Side-chain swaps in a nanobody against a Chlorobiaceae cofactor biosynthesis protein

The target is the dinitrogenase iron-molybdenum cofactor biosynthesis domain-containing protein from Chlorobiaceae.

Target sequence: MKIIIPLDEYSGPGSQVCDHFGSAPFFATVDMVSGEVSIIDNQNAHHDHGQCTPADSLADMGASAIVVKGIGPRAAAKMQSLGMDAYMAGSARTLADVIEQFGSGILNKLDVQQTCQGHGCG

Starting nanobody, numbered sequentially rather than by an antibody scheme: EVQLVESGGGLVQPGRSLTLSCAASGFAVSTNSMGWYRQAPGKQRELVAAIVRELIVIADSVKGRFTISRDNAKNSIYLQMNSLRPEDTALYYCARLRLRGNRVEYVWGQGTQVTVSS

All structures and binding outcomes here are computed predictions, and none has been measured.

The first variant, Asn102→His in the binder's CDR3, is a poorer predicted binder than the start. Asn102 hydrogen bonds to target Tyr10 and pairs backbone to backbone with target Val37, on a strand. With histidine, the calculation cannot place the nanobody reliably, so a poor fit of the rigid ring is only a guess. The start remains the working design.

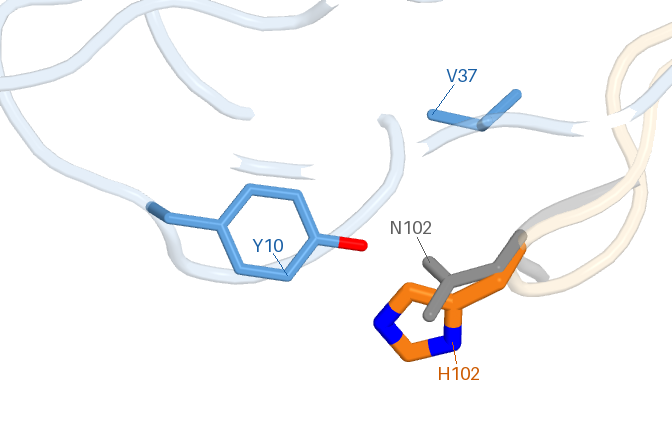
Asn102→His beside target Tyr10 and Val37, with the old side chain in gray, the new one in orange and target residues in blue. Dashes in these pictures mark polar contacts in a single prediction; only those that persist from model to model count as bonds in the text.

Leu97→Tyr, also in CDR3, is disfavored by the calculation and is dropped. The leucine rests against Glu100 and Gly103 on a target helix, while the tyrosine variant has no dependable binding position. Packing against a glycine means lying close to the backbone, which may leave too little room for an aromatic ring.

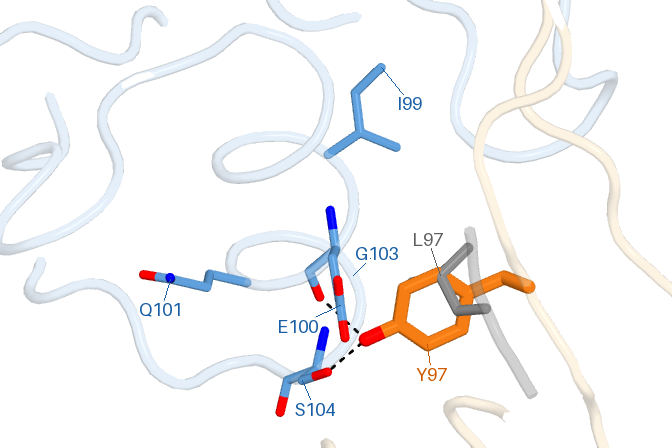
Leu97→Tyr near target Ile99, Glu100, Gly103 and Ser104.

With Val104→Ile in CDR3, predicted binding is weaker, so valine stays. It touches target Met32, Gly35 and Ile99 and shares a main-chain hydrogen bond with that glycine. Isoleucine adds just one carbon, yet the modelled complex becomes uncertain, which suggests a snug site.

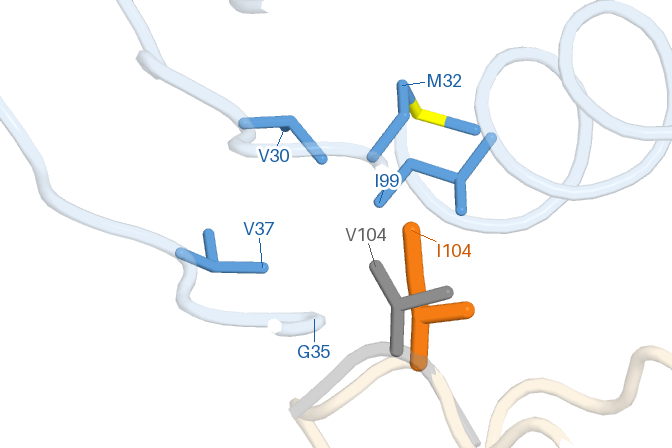
Val104→Ile among target Val30, Met32, Gly35, Val37 and Ile99.

Asn102→Lys is favored by the calculation and enters the working design. The backbone pairing with target Val37 survives, and the hydrogen bond to target Tyr10 gives way to packing against both residues. Lysine has a long, flexible hydrocarbon stem, which probably suits this aromatic and aliphatic surface better than a short amide does.

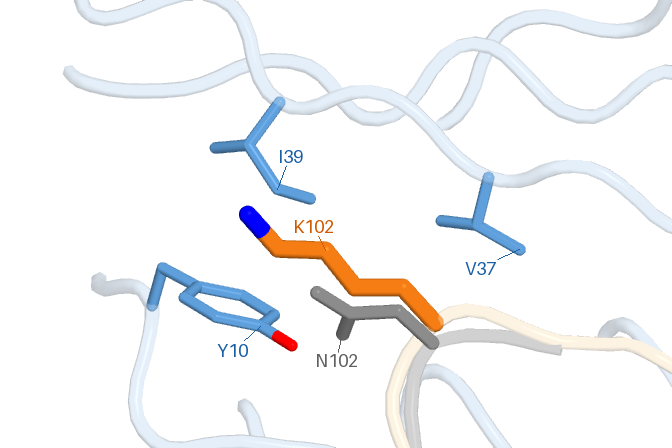
Asn102→Lys with target Tyr10, Val37 and Ile39.

Adding Ser33→Ala in CDR1 makes predicted binding much stronger. Serine both touches target Glu100 and hydrogen bonds to it, whereas alanine keeps only the packing. A hydroxyl must shed water to enter an interface, and this hydrogen bond may not repay that cost. The working design now carries Ala33 and Lys102.

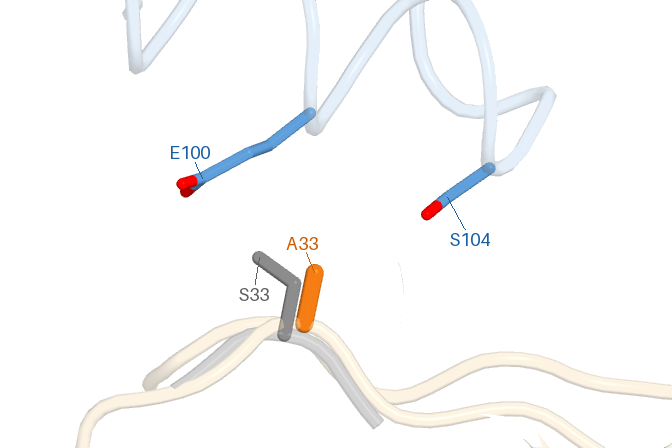
Ser33→Ala next to target Glu100 and Ser104.

Arg98→Asn in CDR3 gives a far poorer predicted binder and is set aside. The arginine only grazes target Glu100, yet without it no convincing complex emerges. So slight a contact does not explain the loss, although arginine could be supporting the loop's shape or complementing the helix's negative charge.

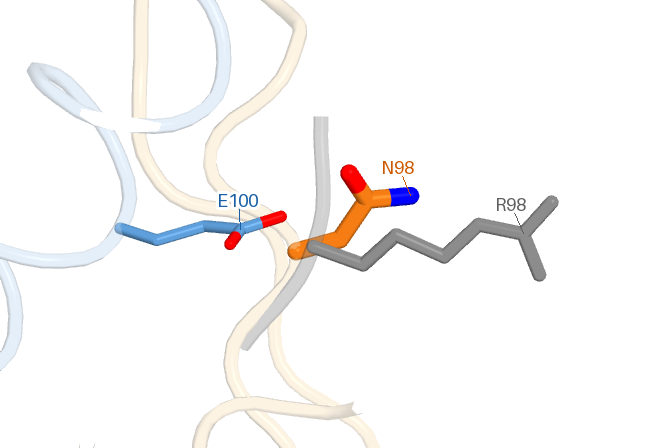
Arg98→Asn near target Glu100, with the variant overlaid on the earlier design's pose.

The calculation strongly disfavors Val104→Leu. In the working design, the valine lies against target Gly35 and Ile99 and keeps its backbone bond to the glycine, but the leucine variant cannot be placed with confidence. Both leucine and isoleucine are larger than valine, so size seems a likelier problem than branching pattern. Valine is kept.

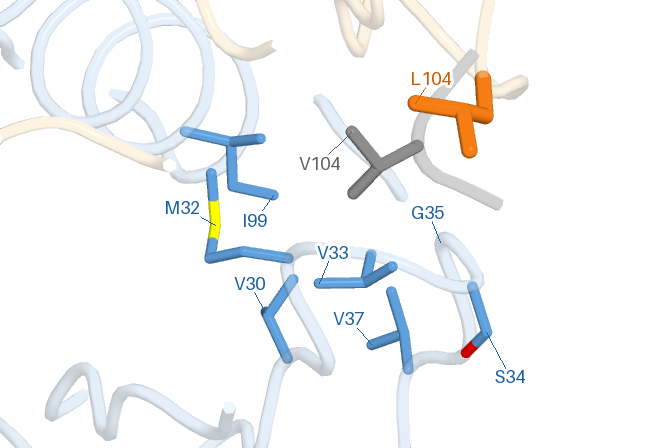
Val104→Leu surrounded by target residues including Met32, Gly35, Val37 and Ile99.

Predicted binding is much weaker with Leu99→Phe in CDR3, and the swap is not kept. The leucine sits in a hydrophobic patch formed by target Pro13, Leu95, Ala96 and Ile99. Phenylalanine is also hydrophobic, but it leaves the binding arrangement unresolved, perhaps because this design cannot accommodate the larger, stiffer side chain.

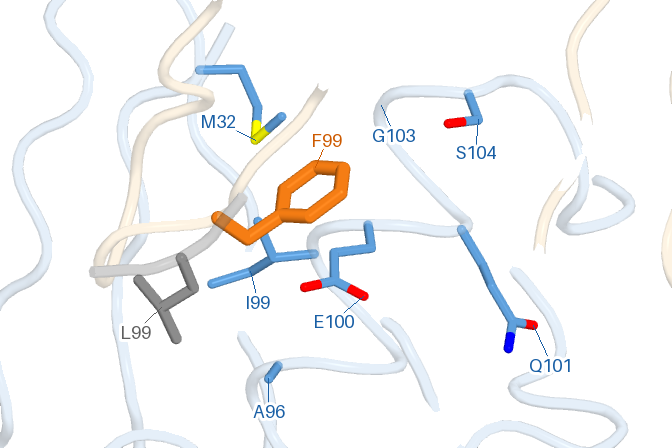
Leu99→Phe superimposed on the earlier design's pose, with target residues including Met32, Ala96, Ile99 and Glu100.

Val57→Ile in CDR2 is a much poorer predicted binder, leaving the working design unchanged. Valine contacts target Gly105 and Ile106 in the loop after the helix. The isoleucine variant yields no trustworthy contacts to compare, but extra nonpolar bulk may crowd that loop.

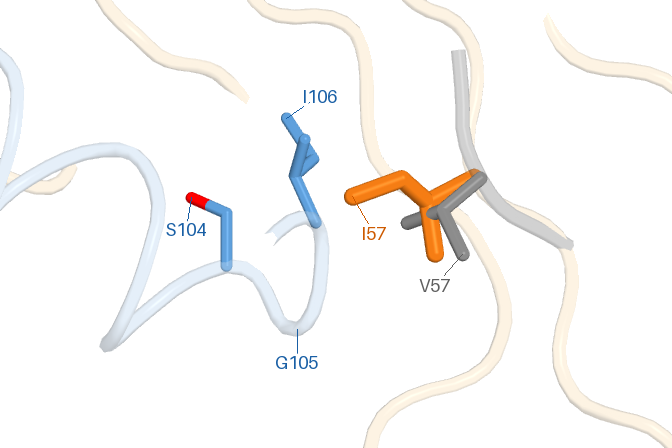
Val57→Ile laid over the earlier design's pose, beside target Ser104, Gly105 and Ile106.

Val52→Lys, also in CDR2, is heavily disfavored by the calculation and is discarded. Valine's packing on target Ile106 is replaced by salt bridges to target Asp97 and Glu100. Elsewhere, binder Leu99 gains a backbone hydrogen bond to target Glu100, while binder Arg53 loses its salt bridge to target Asp97. The lysine seems to take over a neighbor's partner at the price of a hydrophobic contact, so the new charge pairs may add little.

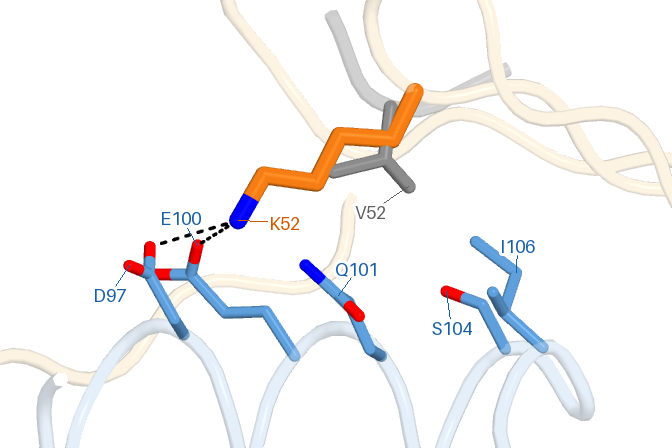
Val52→Lys with target Asp97, Glu100, Gln101, Ser104 and Ile106.

Ala50→Leu in CDR2 weakens predicted binding sharply, so alanine is retained. Its methyl group meets target Ser104, and with leucine the nanobody finds no well-defined position. The two surfaces probably approach too closely here for a longer side chain.

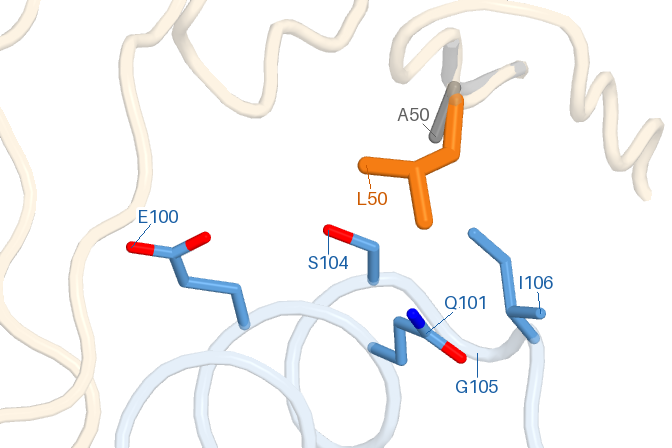
Ala50→Leu overlaid on the earlier design's pose, near target Glu100, Ser104, Gly105 and Ile106.

Arg103→Tyr in CDR3 is a far poorer predicted binder and is not adopted. Either residue hydrogen bonds to the backbone of target Ser34. Tyrosine adds packing on target Gly35 and Glu36, but binder Lys102 stops packing against target Val37. That loss, or the removal of a positive charge near the glutamate, may outweigh the added surface.

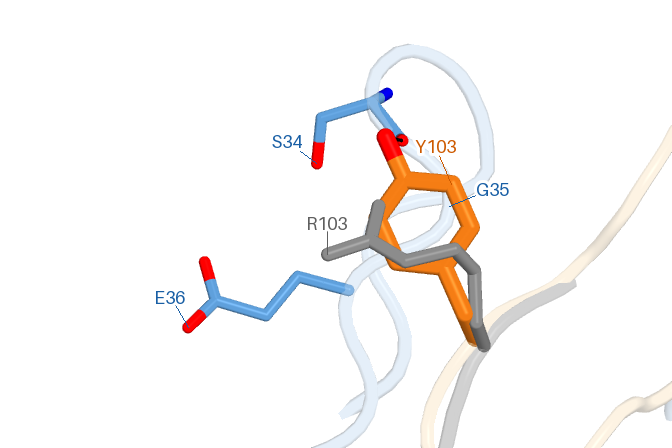
Arg103→Tyr alongside target Ser34, Gly35 and Glu36.

Tyr106→Trp in CDR3 leaves predicted binding about the same. Both rings merely brush target Gly103, so the larger one apparently finds nothing more to engage. The working design keeps tyrosine.

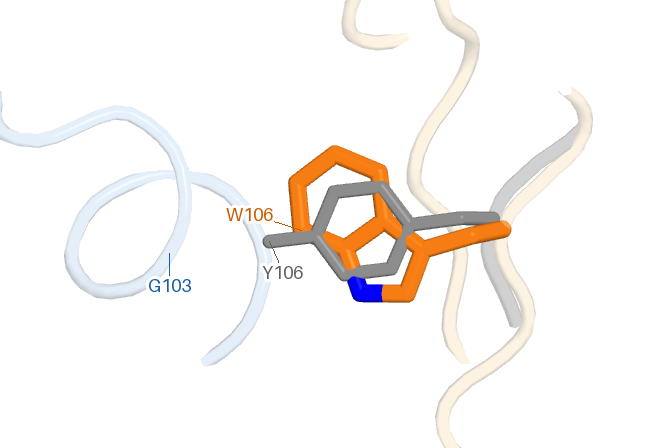
Tyr106→Trp next to target Gly103.

Val57→Asn is a better predicted binder, and the swap joins Ala33 and Lys102 in the working design. Asparagine still touches target Gly105, gives up target Ile106 and forms a hydrogen bond to the backbone of target Ser104. Binder Leu99 also gains a backbone hydrogen bond to target Glu100. Helix ends often expose unpaired backbone groups, which may be why an amide does better here than valine or isoleucine.

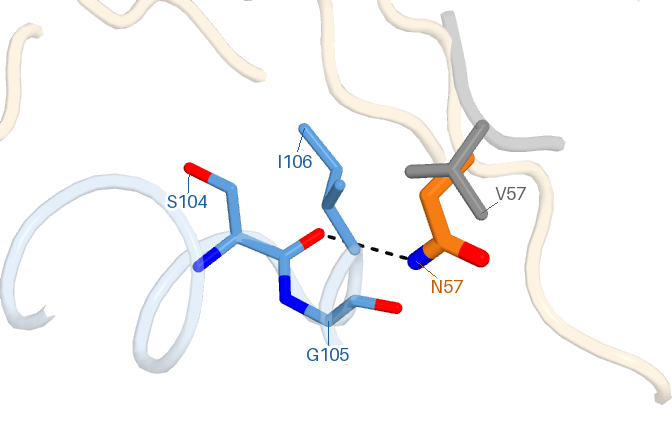
Val57→Asn beside target Ser104, Gly105 and Ile106.

Leu99→Phe, now made with Asn57 present, produces essentially no change in predicted binding. The ring keeps leucine's contacts with target Pro13, Leu95, Ala96 and Ile99 and also reaches target Val37, while the backbone bond to target Glu100 holds. However, binder Lys102 loses its packing on target Tyr10 and its backbone pairing with target Val37, so gains and losses plausibly cancel. Leucine stays. The same swap was very costly alongside binder Val57, which shows how much a prediction can depend on the rest of the sequence.

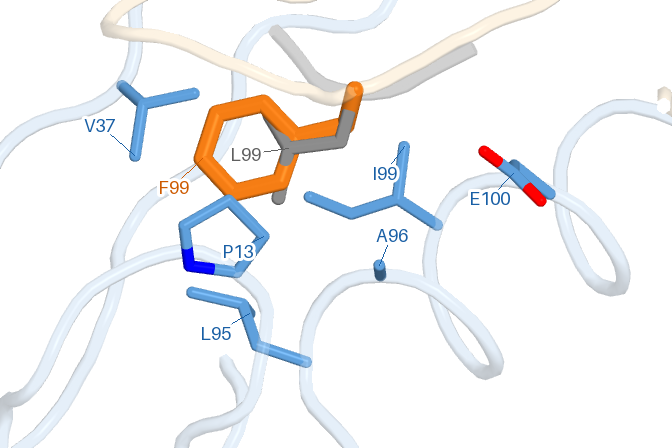
Leu99→Phe among target Pro13, Val37, Leu95, Ala96, Ile99 and Glu100.

Arg53→Asn in CDR2 is neither favored nor disfavored by the calculation. In this working design the arginine makes only glancing contact with target Asp97, and asparagine has no consistent partner, so little appears to be at stake. Arginine is retained.

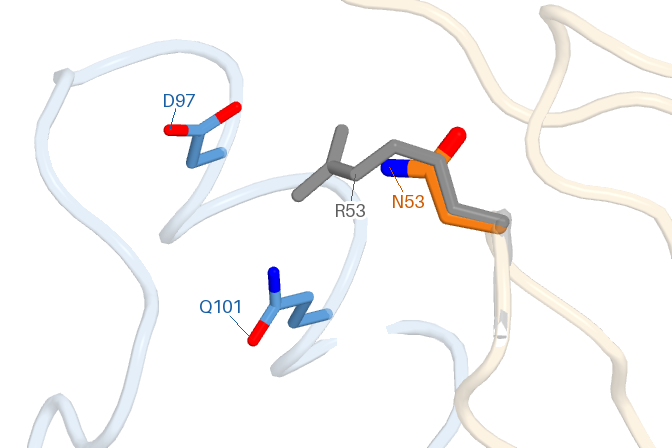
Arg53→Asn near target Asp97 and Gln101.

The best design overall is Ser33→Ala/Val57→Asn/Asn102→Lys, a far better predicted binder than the start, with a confidently modelled interface.

Final sequence: EVQLVESGGGLVQPGRSLTLSCAASGFAVSTNAMGWYRQAPGKQRELVAAIVRELINIADSVKGRFTISRDNAKNSIYLQMNSLRPEDTALYYCARLRLRGKRVEYVWGQGTQVTVSS

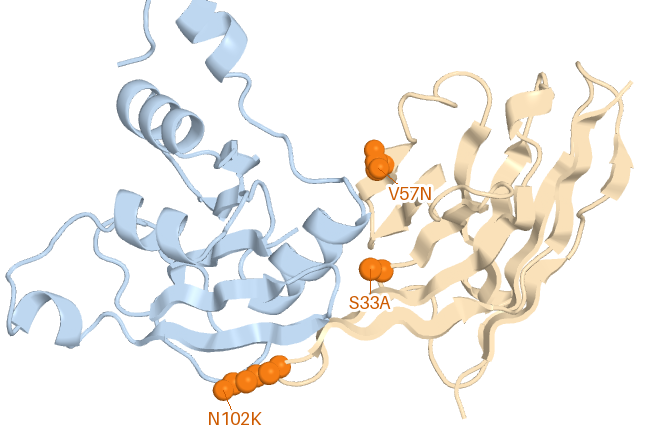
The whole final complex, with the target in pale blue, the binder in pale orange and the side chains from Ser33→Ala/Val57→Asn/Asn102→Lys as orange spheres.

The predictions favor a binder that meets the target's helix and the following loop with compact, mostly nonpolar side chains. Binder Ala33 and Leu97 lie against target Glu100, binder Leu47 and Ala50 against target Ser104, and binder Val52 and Leu55 against target Ile106. At binder position 57, the preference is for a small amide that can bond to the backbone at the helix end.

In CDR3, the calculation favors leucine at 99 for the target's hydrophobic patch, with phenylalanine tolerated only in the design carrying Asn57. Binder positions 102 to 104 hold the target backbone at Val37, Ser34 and Gly35. Of the residues tried, they do best with a long, flexible lysine at 102, arginine at 103 and nothing larger than valine at 104.

The predictions argue against extra bulk at binder positions 50, 97 and 104, against trading the nonpolar contact at 52 for salt bridges, and against assuming that the lightly contacting Arg98 is dispensable. The swaps at binder positions 53 and 106 make little difference. On this target, a new contact seems most likely to help when it leaves the neighboring packing and backbone bonds intact.